# Swapping side chains on a minibinder for a blue copper domain protein

The starting design is a 75-residue minibinder that rests against a mostly loop-built surface of its target, a blue (type 1) copper domain-containing protein from Prochlorococcus.

Target sequence: MRSLLLLPLLLGFSFPANAKSETYFIDVSAESIENYILSGKDKNGSVSGNDPTVTVNKGDTIVFNVDAFSHPFYIKTEFSRGGGDQVTKGTLSGNPGTQDGKLSWNTTGVSAGKYYYVCSPHAPFGMGGSIIVE

Starting design: DELEEFLNKLKEGFVASYSENGDSFLFYKDGIYYIYEIDASGKSPISNTMIFEEDLILLLKKEPEYYKKFLEENQ

This is the structural model for those sequences.
Amino acid sequence: MRSLLLLPLLLGFSFPANAKSETYFIDVSAESIENYILSGKDKNGSVSGNDPTVTVNKGDTIVFNVDAFSHPFYIKTEFSRGGGDQVTKGTLSGNPGTQDGKLSWNTTGVSAGKYYYVCSPHAPFGMGGSIIVE
Amino acid sequence: DELEEFLNKLKEGFVASYSENGDSFLFYKDGIYYIYEIDASGKSPISNTMIFEEDLILLLKKEPEYYKKFLEENQ
């Protein structure tokens, strides 16, 4: 007698179970070997200036639009020289080490923590910054 | 000193590994120092980055074990 009323309630479900993922877009340029210049947004609002920290929630996607000749751009677990130590969790799309193009990181499945964007040849000069996944 | 000896080795035509992964190299050609990178993860473009000697010296002073190891290997 009461069981028939549950059917309409189930059909009315449209509430999200979790917060939705966001996609952030960040332009990347460089005027020196010491730092990138970023311009865009992250979860905290505006991202701008020299090697700023980029902060996202797990499950967000960051799209880096790189236009930085001589400054190959990587997303890494360590702040290191070369093409090694690239992130292995989540999904990278585009070309790691790009100097002119897109590199995207979908952070689904990425552990909360500190990661890096790095100019591989200029890492010893500190060229790059932190990516915080919360 | 050992830093000067290292730079002279590069000027003589030695190529130094610039990364532990074997995907990055430091060399001298025609008056210019270069950092040359191979994309170890795939088929990405090769990068070749010029560096001024004074900037290279500042970098090497931060990492003395790097060039000392090179000199040990190339005695």

The binder's Tyr18, Ser19 and Glu63 gather around target Arg81, while its Tyr18 and Ile35 touch target Pro121. Binder Asp23, Glu37 and Ser44 hydrogen-bond to target Gly83, Ser120 and Pro96, respectively, and the binder's second helix meets target Ile33, Pro124 and Phe125. All structures and outcomes here are computed, not measured in a laboratory.

Each trial alters the incumbent, the best design so far.

## Aspartate 23 to threonine

Does aspartate 23 to threonine leave predicted binding increased, decreased or unchanged?

Result: Increased, and the swap stays. In a binder loop, Asp23 touches target Gly82 and hydrogen-bonds to Gly83. Thr23 lies against target Gly83 and Gly84, bonding to both backbones, and binder Glu37 and Ile46 gain contact with target Tyr74. A neutral hydroxyl may suit this glycine-rich loop better than a charge.

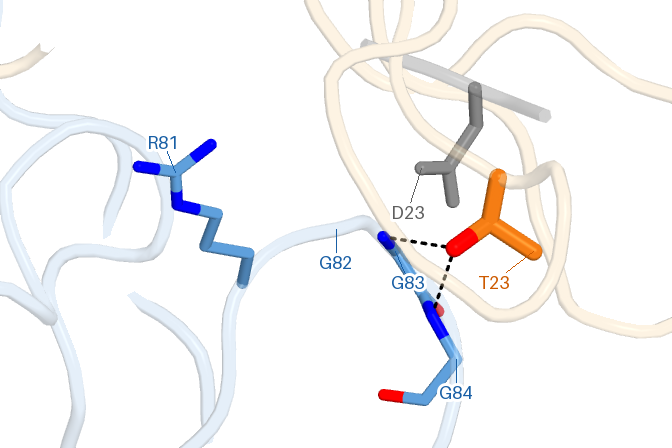
Aspartate 23 to threonine, with the old side chain gray, the new one orange and target Arg81 through Gly84 blue. Throughout, dashed lines are the polar contacts of just the one model drawn; the discussion ignores those that don't recur across predictions.

## Tyrosine 18 to glutamine, serine 19 to threonine

Is a variant with tyrosine 18 to glutamine and serine 19 to threonine predicted to bind less or more avidly than the incumbent?

Result: Far less avidly. Both original loop residues touch target Arg81, and binder Tyr18 also reaches target Pro121. The variant has no reliable placement. Losing nonpolar surface at position 18 may hurt, but neither swap is tested alone.

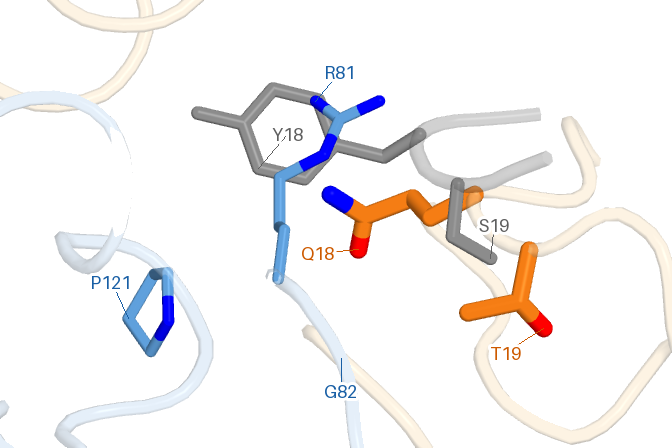
Tyrosine 18 to glutamine and serine 19 to threonine, with target Arg81, Gly82 and Pro121.

## Aspartate 39 to arginine, lysine 62 to valine

What are aspartate 39 to arginine and lysine 62 to valine likely to do to binding?

Result: They are predicted to diminish it greatly. Binder Asp39 only grazes target Gly83, while the binder's helical Lys62 leans on target Pro124 and Phe125. The variant's position is uncertain, and either the charge reversal or valine's shorter reach could be responsible.

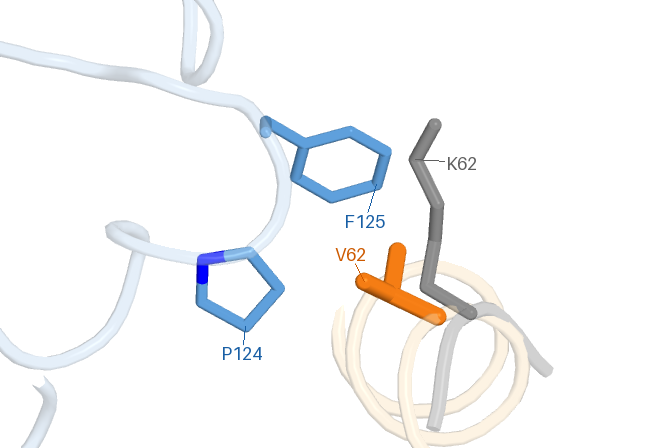
Lysine 62 to valine, overlaid on the incumbent's pose, with target Pro124 and Phe125.

## Tyrosine 18 to glutamate, isoleucine 35 to leucine

What is the expected outcome of tyrosine 18 to glutamate with isoleucine 35 to leucine?

Result: Much weaker predicted binding. Both original residues touch target Pro121, and no dependable arrangement emerges without them. A charge near that nonpolar ring may be costly, as may altered branching on the binder's second strand.

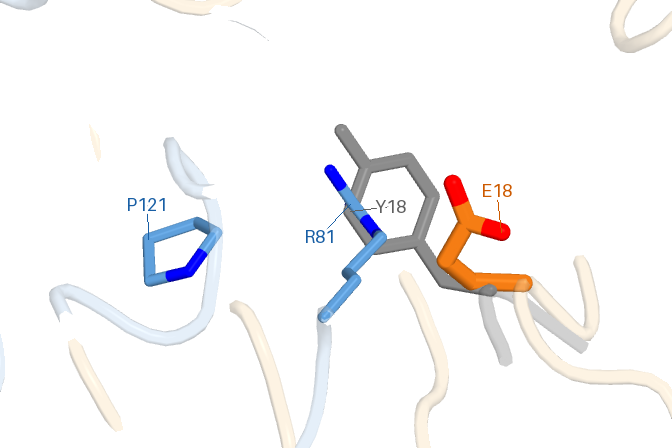
Tyrosine 18 to glutamate, with target Arg81 and Pro121.

## Glutamate 37 to aspartate, threonine 49 to valine

Would you expect glutamate 37 to aspartate and threonine 49 to valine to help the binder engage?

Result: Yes, they should help, and both carry forward. Binder Asp37 keeps the hydrogen bonds to target Tyr74 and Ser120. On the binder's third strand, Val49 gives up threonine's bond to target Gln99, still touches Ser70 and Pro72, and adds Pro121. Nonpolar packing between prolines plausibly helps, though the credit cannot be divided.

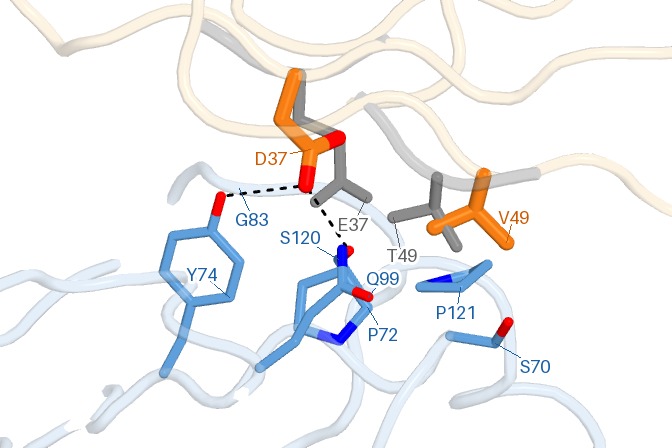
Glutamate 37 to aspartate and threonine 49 to valine, with target Pro72, Tyr74, Ser120 and Pro121.

## Valine 49 to aspartate

Could valine 49 to aspartate boost predicted binding?

Result: No, it is predicted to reduce binding sharply. Binder Val49 nestles among target Ser70, Pro72 and Pro121, whereas the variant cannot be placed reliably. Burying a carboxylate against proline rings presumably strips away its water with little compensation.

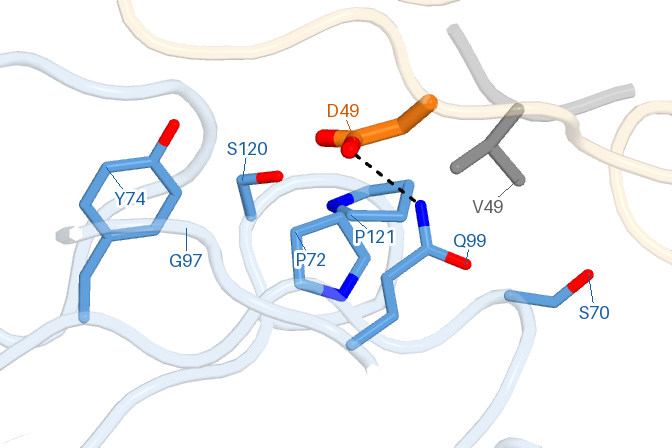
Valine 49 to aspartate, with target Ser70, Pro72 and Pro121.

## Aspartate 55 to asparagine

How would you classify the predicted effect of aspartate 55 to asparagine on binding?

Result: Greatly decreased. Asp55, on the binder's second helix, touches target Ile33, and its neutral counterpart leaves the complex uncertain. That contact does not explain why the charge should matter.

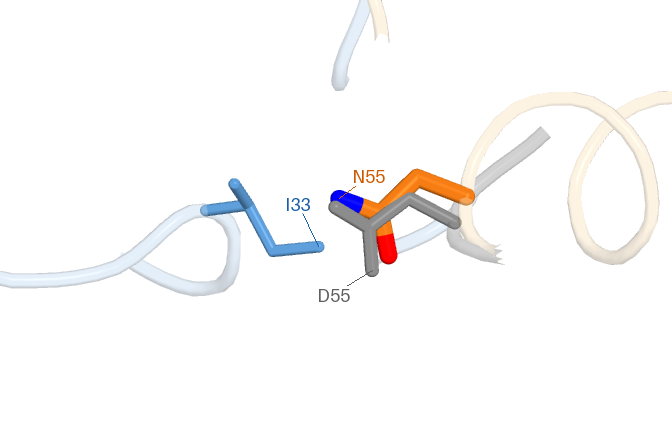
Aspartate 55 to asparagine, with target Ile33.

## Isoleucine 46 to tyrosine

Is the isoleucine 46 to tyrosine variant expected to bind less or more avidly than the incumbent?

Result: Less avidly, by prediction. Ile46, on the binder's third strand, rests against target Gly97, but tyrosine finds no lasting partner. Its ring may be too bulky here.

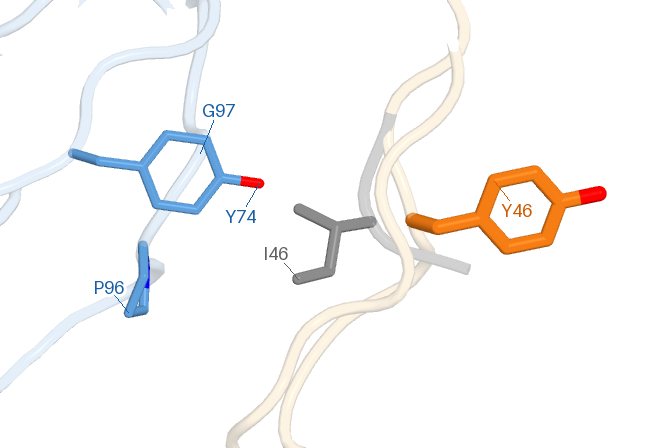
Isoleucine 46 to tyrosine, with target Tyr74, Pro96 and Gly97.

## Isoleucine 46 to leucine

What's isoleucine 46 to leucine likely to do to binding?

Result: The swap is expected to enhance it, so leucine stays. The side chain moves from target Gly97 to Tyr74 and Gly83. Binder Thr23 takes over from Ser24 in bonding to target Gly83, and binder Ser19 regains contact with target Arg81. Since these isomers match in size, shape is the probable reason.

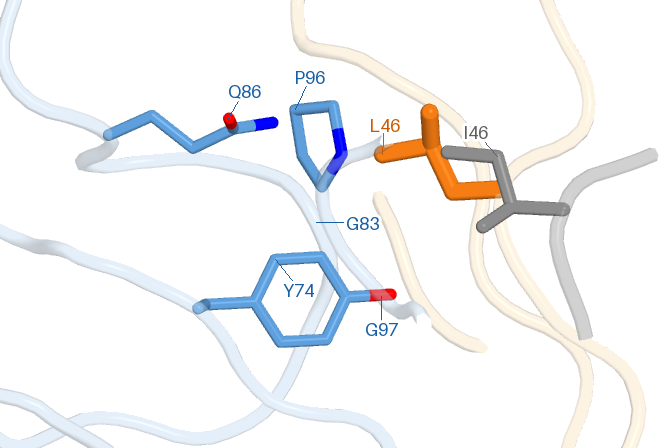
Isoleucine 46 to leucine, with target Tyr74, Gly83 and Gly97.

## Serine 24 to alanine

What binding outcome is expected from serine 24 to alanine?

Result: A large predicted loss. Ser24, on the binder's first strand, merely brushes target Gly82 and Ser120, yet the alanine variant has no convincing fit. These faint contacts do not account for the loss, though the hydroxyl might support the local shape.

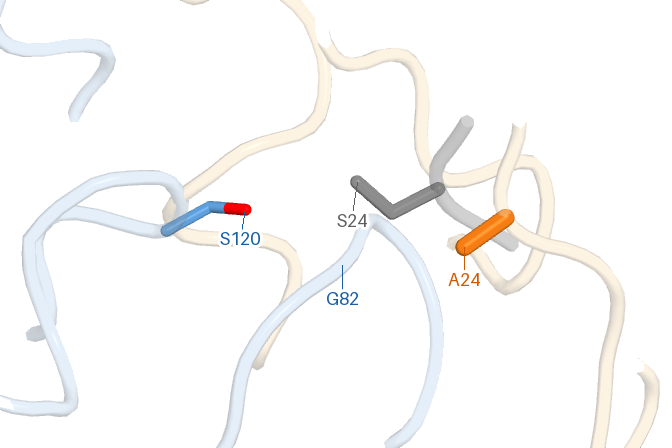
Serine 24 to alanine, overlaid on the incumbent's pose, with target Gly82 and Ser120.

## Leucine 46 to valine

Would you expect leucine 46 to valine to aid engagement?

Result: No, it should hinder engagement severely. Binder Leu46 reaches target Tyr74 and Gly83, while valine, perhaps too short, holds neither. Binder Thr23 again yields its bonding with target Gly83 to binder Ser24.

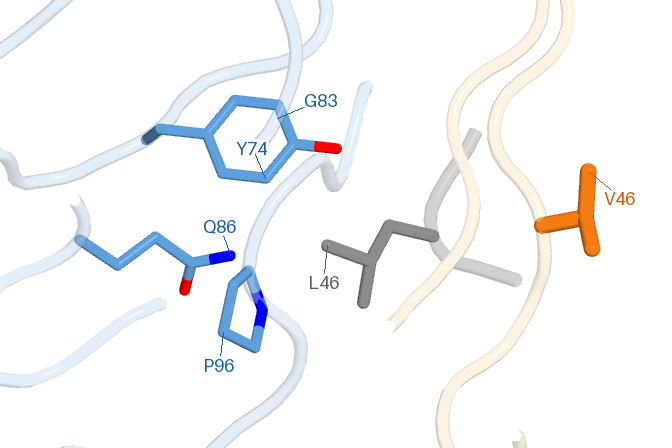
Leucine 46 to valine, with target Tyr74 and Gly83.

## Phenylalanine 52 to glutamate

Could phenylalanine 52 to glutamate strengthen modelled binding?

Result: No, binding is expected to stay about level, and the incumbent stands. Neither residue makes lasting target contact from this binder loop, which may explain the tolerance. Binder Glu63 picks up contact with target Pro124 without evident benefit.

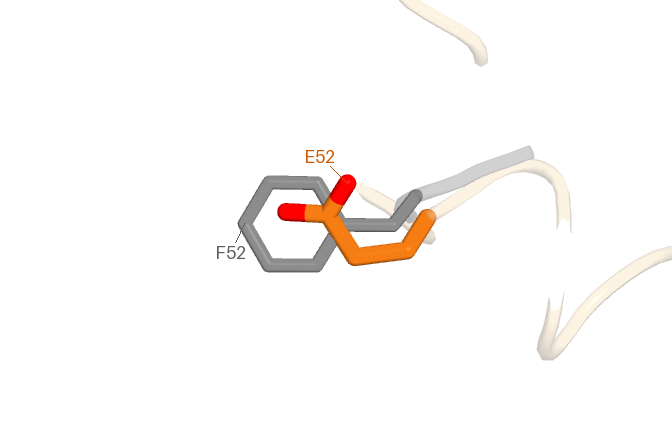
Phenylalanine 52 to glutamate, with no target residue near enough to draw.

## Serine 44 to threonine

Is predicted binding increased, decreased or unchanged by serine 44 to threonine?

Result: Increased, and the swap is kept. Binder Ser44 no longer has its starting bond to target Pro96, and threonine also lacks a consistent partner from this loop. The contacts leave the gain unexplained.

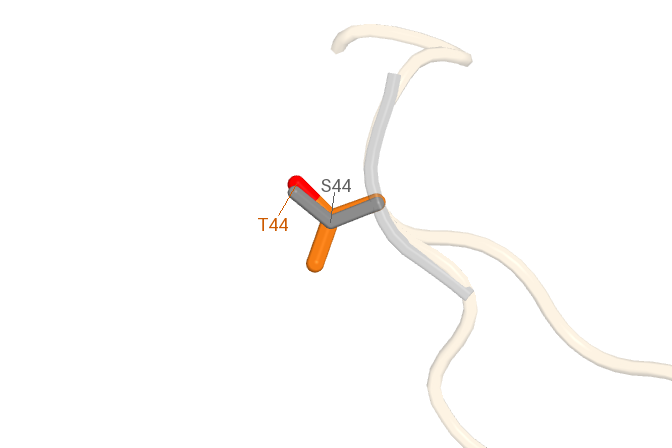
Serine 44 to threonine, with no target residue near enough to draw.

## Aspartate 39 to glutamate, valine 49 to isoleucine

With aspartate 39 to glutamate and valine 49 to isoleucine, is the design expected to bind less or more avidly?

Result: Far less avidly, as modelled. Binder Ile49 retains valine's partners, while Glu39 loses aspartate's faint touch on target Gly83 and Gln86. Binder Thr23 also stops bonding to target Gly83. Extra bulk from either swap may nudge the interface out of register.

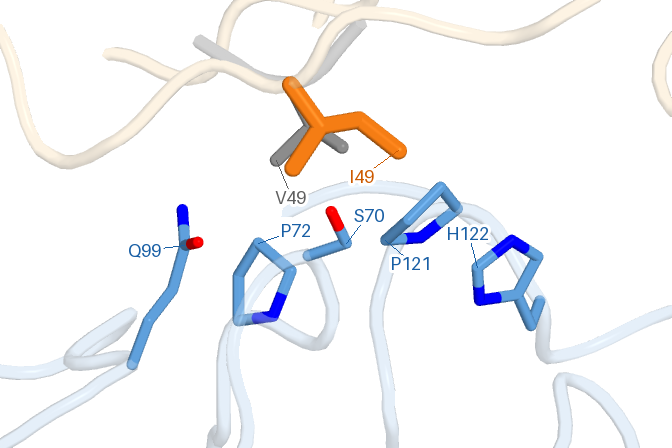
Valine 49 to isoleucine, with target Ser70, Pro72 and Pro121.

## Tyrosine 18 to valine

What's tyrosine 18 to valine likely to do to binding?

Result: The swap is predicted to enhance it, making this variant the incumbent. Binder Val18 loses tyrosine's contacts with target Pro121 but keeps the packing and backbone hydrogen bond with Arg81. Binder Asn21 now bonds to target Asp85 and binder Ser24 touches target Arg81, although some contact with Gly83 goes. A compact nonpolar residue may let the loop settle in a way glutamine and glutamate might not.

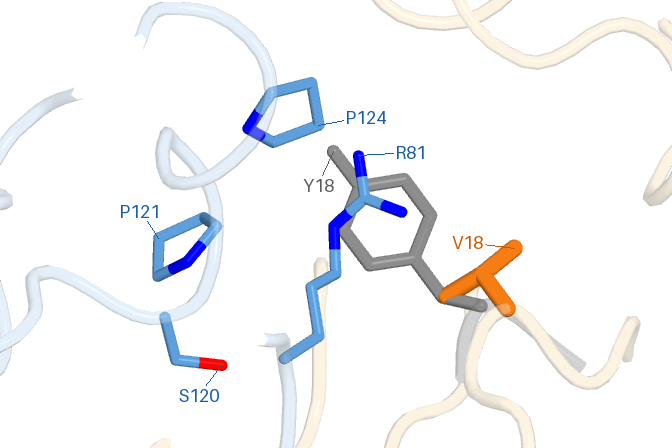
Tyrosine 18 to valine, with target Arg81 and Pro121.

## Serine 47 to arginine

What is the expected outcome of serine 47 to arginine?

Result: Computed binding is much diminished. Ser47, on the binder's third strand, tucks against target Pro72 and hydrogen-bonds to Tyr74. With arginine there is no trustworthy placement, suggesting too little room for a long, charged side chain.

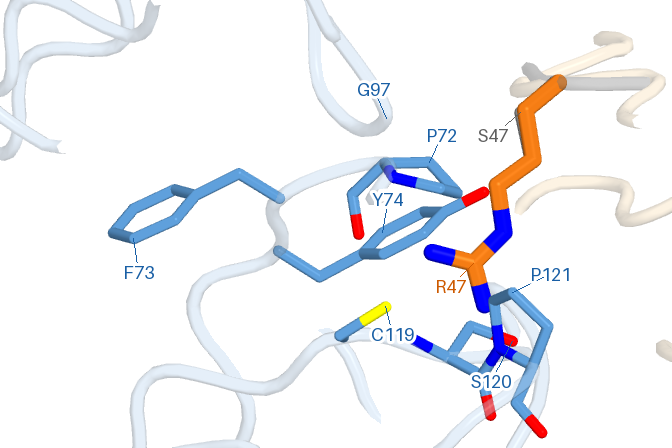
Serine 47 to arginine, overlaid on the incumbent's pose, with target Pro72 and Tyr74.

## Leucine 46 to valine, revisited

Could leucine 46 to valine boost predicted binding in the present incumbent?

Result: No, modelled binding again falls steeply. In this trial both leucine and valine touch target Tyr74, so the contacts alone do not explain the drop. Valine may simply fit less snugly.

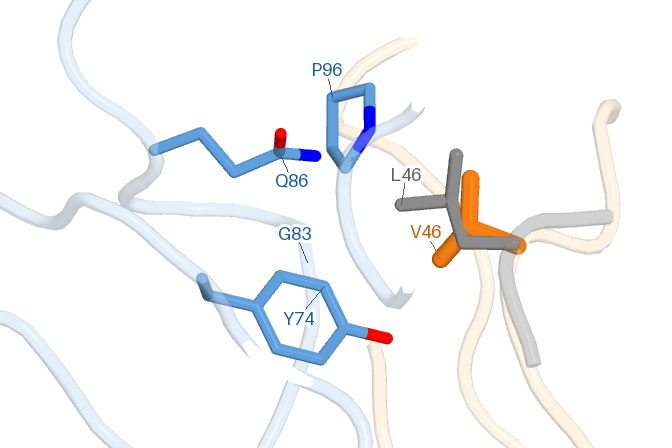
Leucine 46 to valine, with target Tyr74, Gly83, Gln86 and Pro96.

## What does this target want from a binder?

The best design overall carries Val18, Thr23, Asp37, Thr44, Leu46 and Val49. It is predicted to bind far better than the start, with a confidently modelled interface.

Final design: DELEEFLNKLKEGFVASVSENGTSFLFYKDGIYYIYDIDASGKTPLSNVMIFEEDLILLLKKEPEYYKKFLEENQ

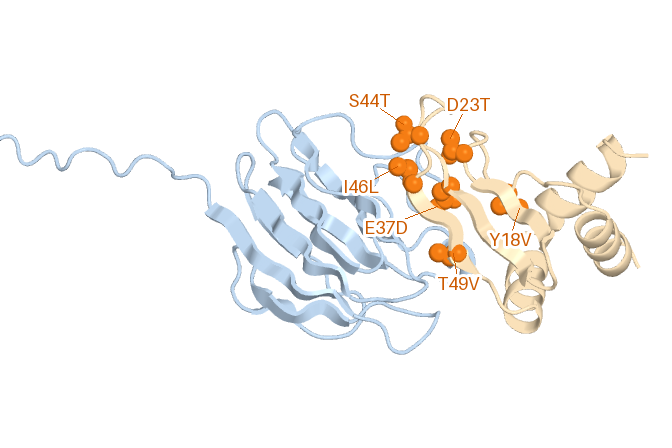
The final complex, with the target pale blue, the binder pale orange and side chains that differ from the start as orange spheres.

The predictions favor closely sized nonpolar side chains: binder Val18 against target Arg81, binder Leu46 against target Tyr74, and binder Val49 between target Pro72 and Pro121. They also favor short polar ones: binder Thr23 along the target's glycine loop, and binder Asp37 and Ser47 bonding to target Tyr74. The gain from binder Asp37 and Val49 is seen only jointly.

Around these, the favored design lays its Leu58, Leu59 and Lys62 against target Phe125 and salt-bridges its Glu63 to target Arg81. The predictions also prefer binder Ser24, Thr44 and Asp55, for unclear reasons.

In the binder, they disfavor aspartate at 49, arginine at 47, tyrosine or valine at 46, alanine at 24 and asparagine at 55. Glutamine or glutamate at 18, isoleucine at 49 and valine at 62 are suspect, but appear only in paired swaps.